Engineer: The target is the GyrI-like small molecule binding domain-containing protein from a Methanophagales archaeon.

Target sequence: MKLAESGEVKVKTTKPQEVAFAVHKGSYQKLGEVFGKLVQWMEENRYAIVGPSVTVCYNDPHTTPEEELVSECQFPVRKRR

Starting minibinder: SNNMLDVEISKEDGNRYLSIQGEKYRISKKFKNPFKVFSSVLGAYAKGDREELRRVLKKVLSELSDKEIEEIVDVMLSATGPVVAVMNLEDYQ

The predicted pose of the binder on its target:
């Protein structure tokens, strides 16, 4: 790979990022279990985690009944093979 | 308002940190499972109960004074709407 010169601004196109994810309905206290199952699934299916995880909690939990809360746990991944 | 809660767990120099609204706090070393820290903090936030949130934060951020903990509780409970939470770690086990 050839490095750009110092201070040079350039454009490049990168590959799309695959994301392993799980949607959870219910209490945020269960998110630890969701993360654990997702990580186990990635290991079993030979996905490597390649960056920070993001969890999106779609609802305001203070105005949404607990059983209606929706969250999504995401890990950026790359398939090994 | 546009004051959504922003939570992150990160690792730096062998320590784990909980960041709340951009301010970084060291997580007590007795907590080995960052997923559990995450779910406990978010779960307590979701209840909207000042006392429960205080209790959880005092355990997770055991180095902080009671005054510092109350300031974090105030900041967290002023947030509304959805939550974006990030786990920026090198390992997840």

Analyst: Every structure, gain, loss and unchanged outcome here is computed rather than measured.

Engineer: What does Leu42Phe + Val86Lys + Met87Ala do to the starting binder, our baseline?

Analyst: It is predicted to be very harmful. In the baseline, binder Leu42 in the first helix meets target Tyr28. In the fourth strand, Val86 grazes the target, while Met87 touches target Phe35 and forms a backbone hydrogen bond with target Ser53. The variant has no reliable placement, so the cause is unclear.

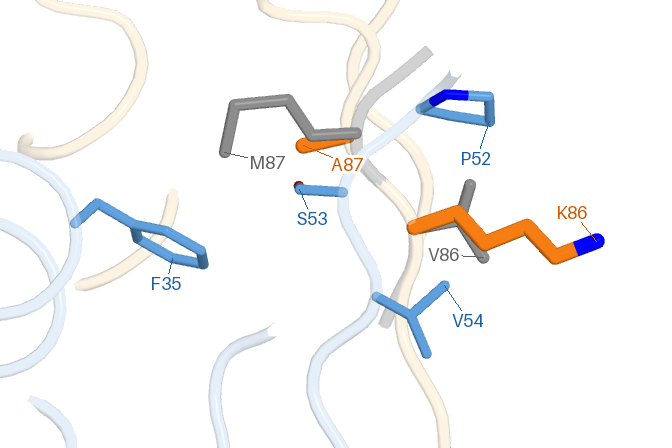
Met87Ala and Val86Lys near target Phe35 and Ser53, with old side chains gray, new ones orange and target residues blue. These views use one predicted model apiece and draw its polar contacts as dashes; a bond that most other predictions lack is treated as absent in the text.

Engineer: And Phe35Val + Ser39Asp + Tyr45Met + Asn88Tyr?

Analyst: This is predicted to weaken binding greatly, with no dependable pose. Binder Phe35 originally lies against target Gly32, Phe35, Val39 and Phe75. Binder Ser39 meets target Gln29 and Leu31, Tyr45 meets target Pro61 and His62, and Asn88 meets target Pro52. Removing two rings while adding charge beside a leucine may spoil the fit.

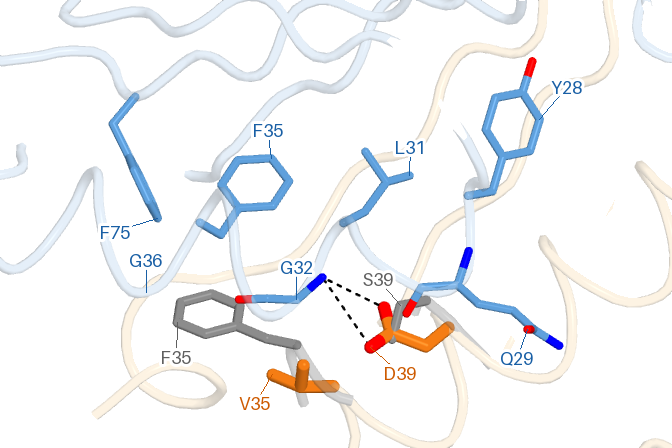
Ser39Asp and Phe35Val near target Gln29, Leu31, Phe35 and Phe75.

Engineer: What about Phe35Leu + Phe38Ala + Gly43Ala, all in the first helix?

Analyst: The design is predicted to be severely damaging and cannot be placed with confidence. Both binder phenylalanines contact target Phe35 in the baseline, while Gly43 skims target Tyr28 and Gln29. Shrinking both rings together plausibly removes too much hydrophobic cover.

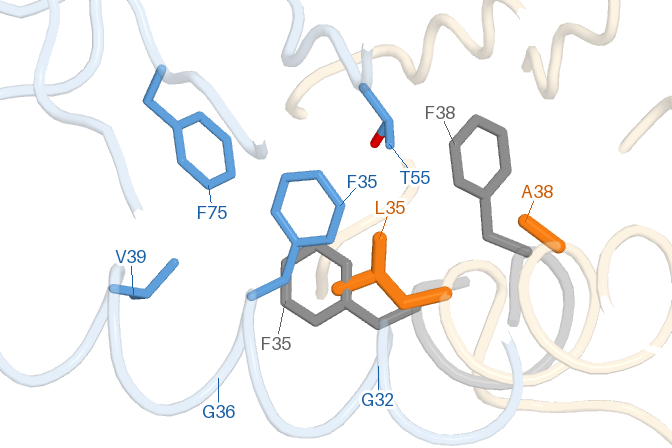
Phe35Leu and Phe38Ala near target Phe35, Thr55 and Phe75.

Engineer: How does Thr80Phe + Ala85Val + Tyr92Trp fare?

Analyst: It is predicted to weaken binding. Binder position 80 still grazes target Asp60, Val85 keeps the backbone bond to target Thr55, and Trp92 adds target Ser53 to its Ile49 and Phe75 contacts. Binder Phe38 gains contacts too, but binder Phe35 loses target Phe75 and Pro82 loses target Tyr58, suggesting the added bulk shifts the fit.

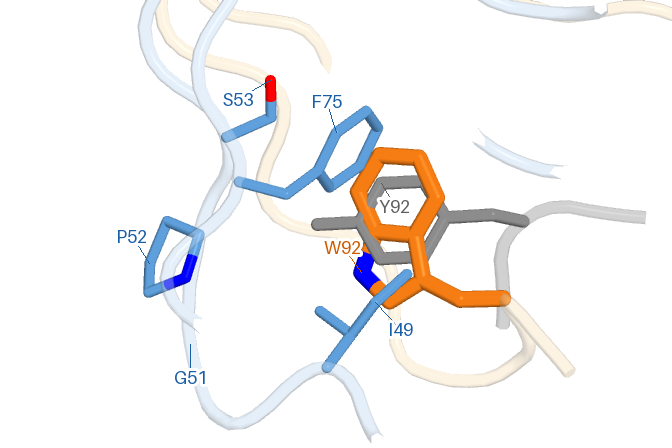
Tyr92Trp near target Ile49, Ser53 and Phe75.

Engineer: What comes of Gly43Met + Gly81Ser + Pro82Lys + Val83Trp?

Analyst: Together they are predicted to be very harmful, leaving the pose uncertain. In the baseline, binder Gly81 hydrogen bonds through its backbone to target Asp60, Pro82 rests on target Tyr58, and Val83 pairs with target Cys57. Larger residues may distort this approach from loop into strand.

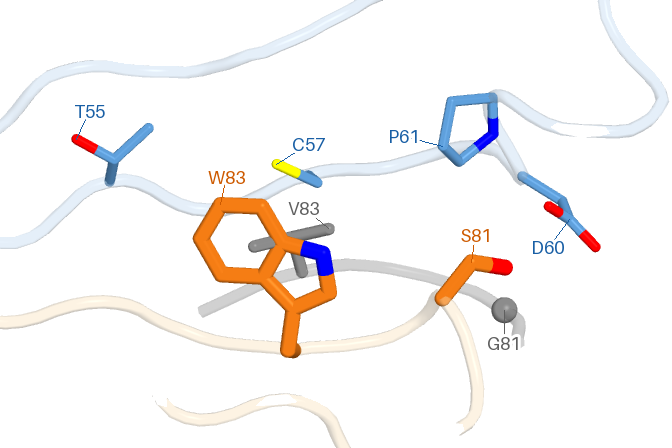
Val83Trp and Gly81Ser near target Cys57 and Asp60.

Engineer: And Ser39Thr + Tyr45Glu + Ala85Lys + Met87Ala?

Analyst: Binding is predicted to weaken sharply. No trustworthy complex emerges, but the binder gives up the ring against target Pro61 and His62 and the methionine against target Phe35. A lysine where its strand pairs with target Thr55 may also be hard to bury.

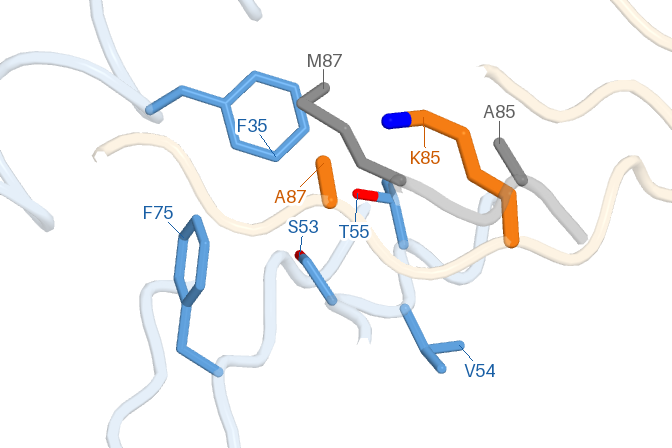
Met87Ala and Ala85Lys, overlaid on the earlier pose, near target Phe35, Ser53 and Thr55.

Engineer: What does the loop substitution Ala79Val do alone?

Analyst: It is predicted to be highly damaging. Either residue only brushes target His62, yet binder Gly81 loses its bond to target Asp60, Pro82 leaves target Tyr58, and Tyr92 leaves target Phe75. The branched side chain probably disturbs the loop's shape.

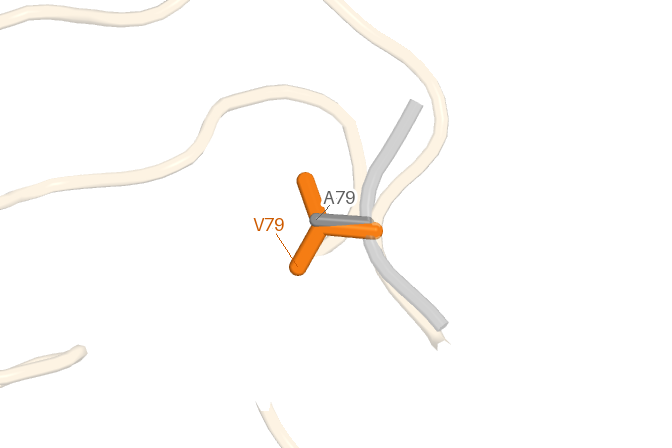
Ala79Val, with no target residue close enough to draw.

Engineer: How about Phe35Tyr + Ala46Asp + Lys47Asp + Ala85Leu?

Analyst: That is predicted to be very harmful, with no settled binding position. Binder Ala46 originally fits against target Tyr28 and Pro61, and Lys47 grazes target Gln29. Burying an aspartate or crowding the strand at target Thr55 could be responsible, though neither is isolated.

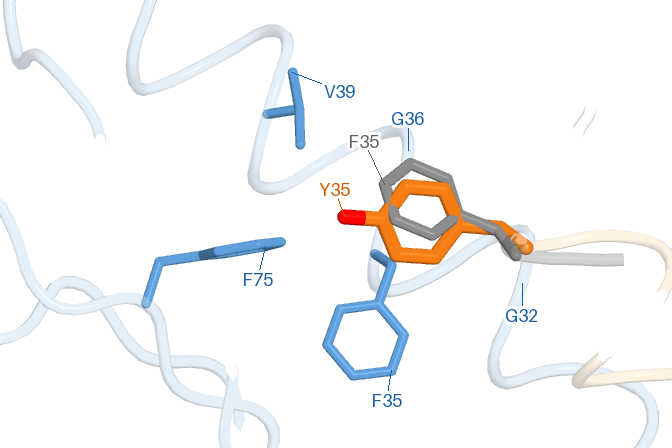
Phe35Tyr near target Gly32, Phe35 and Phe75.

Engineer: And Phe35Leu + Tyr45Asn + Gly48Gln + Val86His?

Analyst: This is predicted to weaken binding greatly, so the starting design remains the baseline. The new contacts are uncertain. Binder Tyr45 and, more loosely, Gly48 adjoin target His62, so replacing both may disrupt that edge.

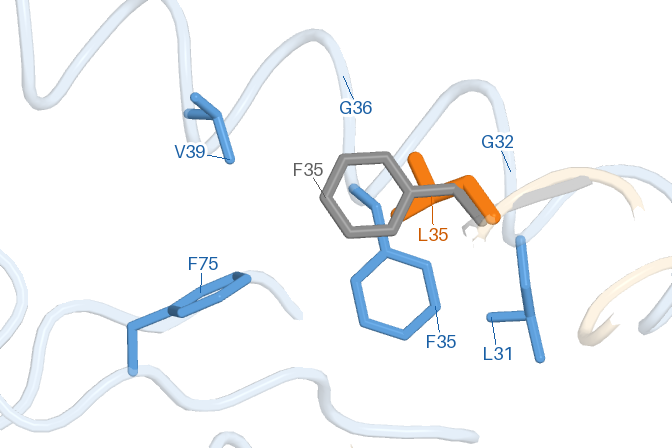
Phe35Leu, overlaid on the earlier pose, near target Phe35 and Phe75.

Engineer: What about Phe35Tyr + Ser40Asn + Val83Ile?

Analyst: It is predicted to be helpful and becomes the baseline. Binder Tyr35 keeps target Phe35 and Phe75 but drops Gly32 and Val39, while binder Asn40 now brushes target Gln29. Ile83 retains the packing and backbone bond with target Cys57, offering more hydrophobic surface in a shape suited to strands. Binder Phe38 gains target Thr55, and Tyr92 trades target Phe75 for Val50 and Gly51. No single substitution can take the credit.

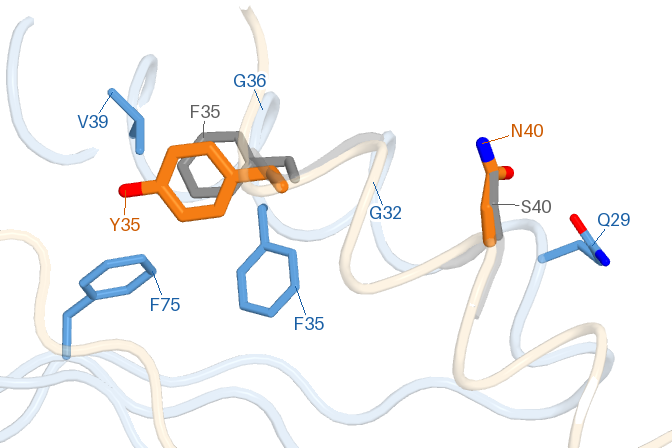
Phe35Tyr and Ser40Asn near target Gln29, Phe35 and Phe75.

Engineer: From there, how does Ala46Lys + Lys47Glu + Ile83Met fare?

Analyst: It is predicted to be severely damaging. Binder Lys46 adds target Glu66 and Leu69 and hydrogen bonds to the target backbone at Pro61 and Thr64. Met83 adds target Tyr28, Glu47 makes no lasting contact, and Met87 loses target Phe35. The contacts mostly grow, so they do not explain the result.

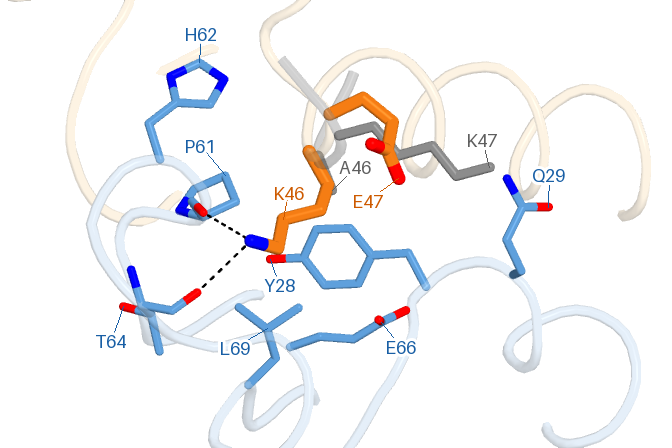
Ala46Lys and Lys47Glu near target Tyr28, Pro61, Thr64 and Glu66.

Engineer: And Phe38Leu alone, in the first helix?

Analyst: It is predicted to strengthen binding and is carried forward. Leucine keeps target Phe35 and releases target Thr55. Binder Ile83 gains target Pro61, while Met87 loses target Phe35. A smaller hydrophobic side chain may let the helix and strand settle better.

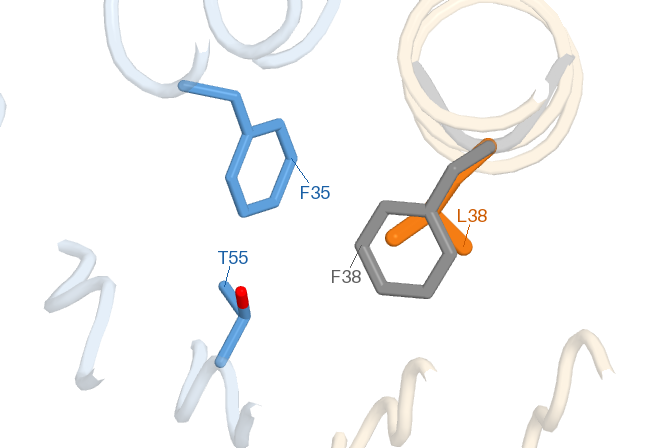
Phe38Leu near target Phe35 and Thr55.

Engineer: What does Tyr35Phe + Glu51Lys + Thr80Ser do?

Analyst: It is predicted to be harmless but no better, so the baseline stays. Either ring at binder position 35 meets target Phe35 and Phe75, suggesting the hydroxyl is dispensable. Position 51, in the second helix, stays off the target, and Ser80 grazes target Asp60 as threonine does.

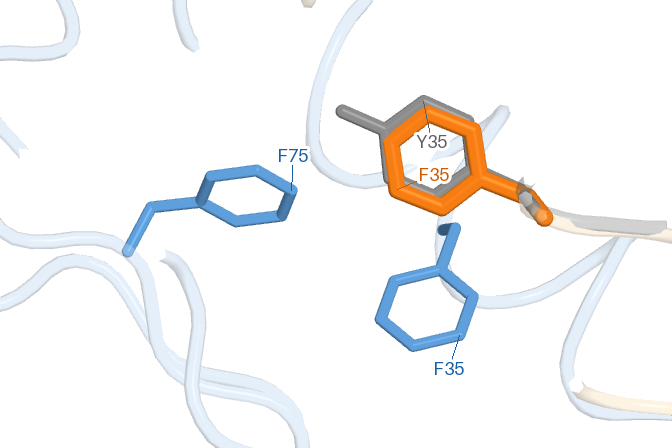
Tyr35Phe near target Phe35 and Phe75.

Engineer: How about Gly81Gln, in the loop?

Analyst: This is predicted to be very harmful. Glutamine touches target Asp60 but loses the backbone hydrogen bond to it, and binder Pro82 leaves target Tyr58. Glycine likely permits a backbone shape that supports both contacts.

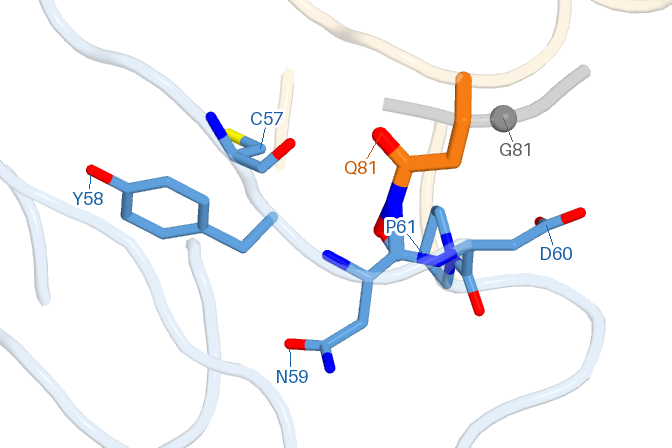
Gly81Gln near target Tyr58 and Asp60.

Engineer: And Leu77Ser + Pro82Ile + Ala85Trp + Asn88Tyr?

Analyst: Binding is predicted to weaken greatly. Binder position 85 loses its backbone bond to target Thr55, 82 moves from target Tyr58 to Cys57, 88 leaves target Pro52, and 77 no longer brushes target His62. The bond from Gly81 to target Asp60 goes too. Tryptophan may pry the paired strands apart, though the other substitutions could contribute.

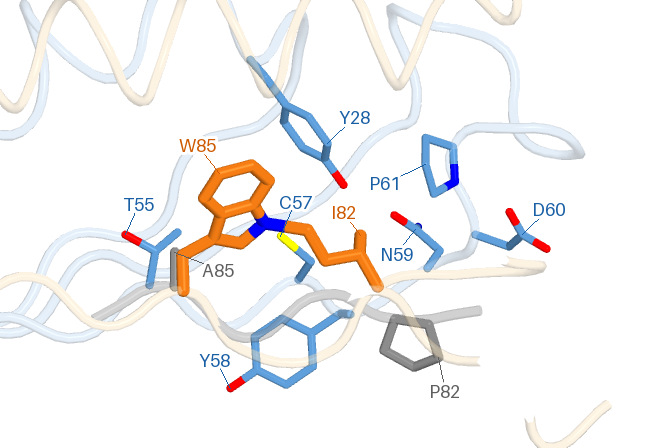
Pro82Ile and Ala85Trp near target Thr55, Cys57 and Tyr58.

Engineer: What comes of Tyr35Leu + Tyr92Phe + Gln93Glu?

Analyst: The design is predicted to be harmful. Binder Leu35 keeps target Phe35 but loses Phe75. In the binder's tail, Phe92 keeps target Ile49 but exchanges Val50, Gly51 and Pro52 for Phe75, and Glu93 loses glutamine's faint contacts. The repositioned tail may account for the cost.

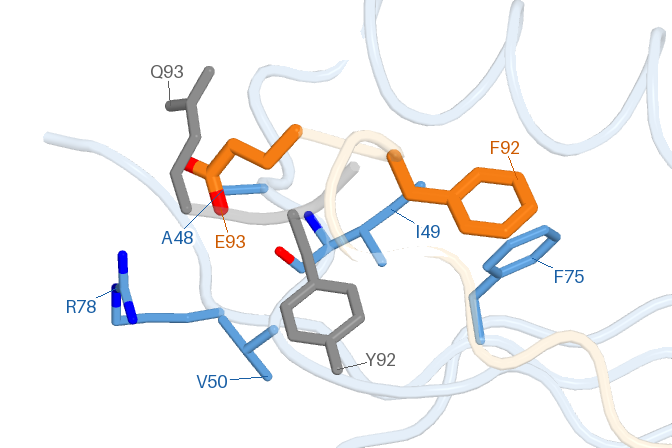
Tyr92Phe and Gln93Glu near target Ile49, Val50 and Phe75, with the old binder overlaid on the new pose.

Engineer: How does Asp13Asn + Ser39Val + Thr80Ser + Val84Ile fare?

Analyst: It is predicted to be advantageous, and all four enter the baseline. Where binder Ser39 touches only target Leu31, valine also reaches target Gln29 and Phe35. Ile84 rests against target Val56, whereas Val84 merely skims target Val54 and Thr55. Binder Asn13 stays off the interface, and Ser80 still grazes target Asp60. Better hydrophobic packing at 39 and 84 is the likely explanation, although neither is isolated.

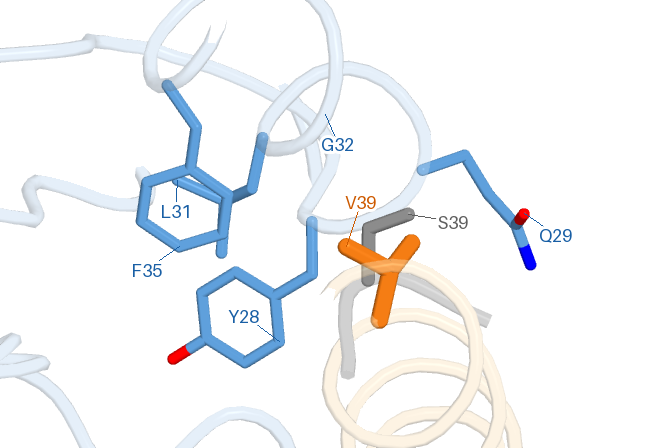
Ser39Val near target Gln29, Leu31 and Phe35.

Engineer: What about Gly48Phe, just after the first helix?

Analyst: It is predicted to be highly damaging, and no reliable pose remains. The glycine only brushes target His62, so it may matter because it leaves room or allows the turn.

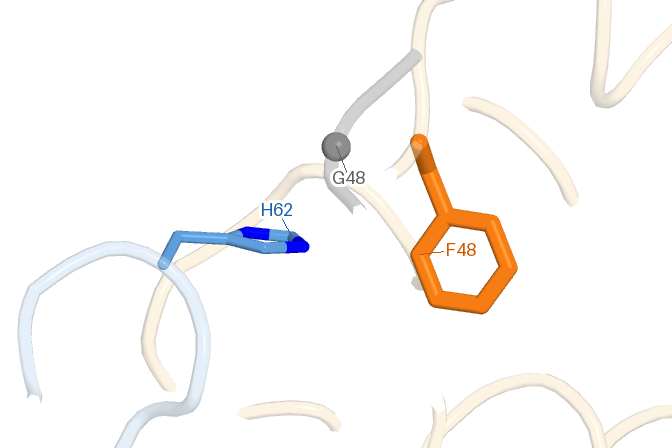
Gly48Phe, overlaid on the earlier pose, near target His62.

Engineer: And Tyr35Leu alone?

Analyst: It is predicted to be tolerated, with little change, and the baseline keeps tyrosine. Leucine holds target Phe35 and swaps target Phe75 for Gly32, while binder Leu38 loses target Phe35. A ring seems optional here. That hints that the tail substitutions explain the earlier loss with Tyr35Leu, though the baselines differ.

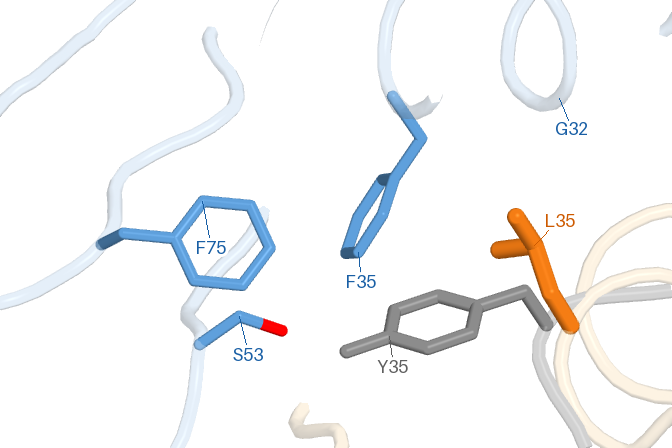
Tyr35Leu near target Gly32, Phe35 and Phe75.

Engineer: Which design is best overall?

Analyst: The one carrying Asp13Asn + Phe35Tyr + Phe38Leu + Ser39Val + Ser40Asn + Thr80Ser + Val83Ile + Val84Ile. It is predicted to bind far better than the start, with a confidently modelled interface.

Its sequence: SNNMLDVEISKENGNRYLSIQGEKYRISKKFKNPYKVLVNVLGAYAKGDREELRRVLKKVLSELSDKEIEEIVDVMLSASGPIIAVMNLEDYQ

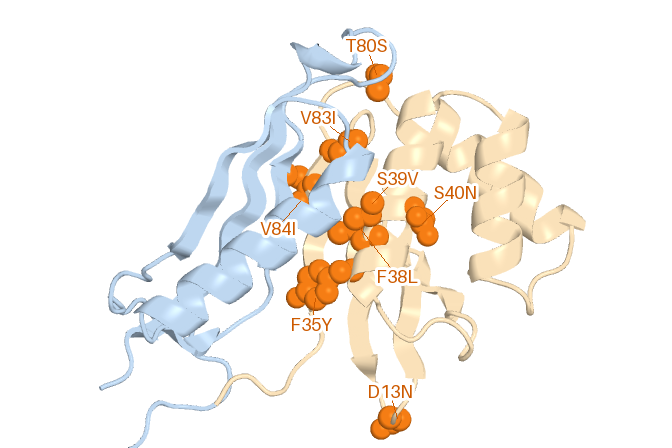
The final complex, with the target pale blue, the binder pale orange and side chains that differ from the start as orange spheres.

Engineer: What does this target want from a binder?

Analyst: The predictions favor a paired strand beside a hydrophobic helix face. Binder positions 83, 85 and 87 form backbone bonds with target Cys57, Thr55 and Ser53. The preferred strand has isoleucine at 83 and 84 and a small alanine at 85. On the binder's helix, a ring or leucine at 35, leucine at 38 and valine at 39 cover the patch around target Phe35, while Tyr45 and a small Ala46 meet target Tyr28, Pro61 and His62.

They also favor keeping binder Gly81 and Pro82 against target Asp60 and Tyr58, and Tyr92 along target Ile49 to Pro52. They argue most directly against enlarging binder Gly48, Ala79 or Gly81. Bulk at 85 and charge at 46 also look unfavorable, though both appear only alongside other substitutions. Extra contacts alone do not ensure stronger predicted binding.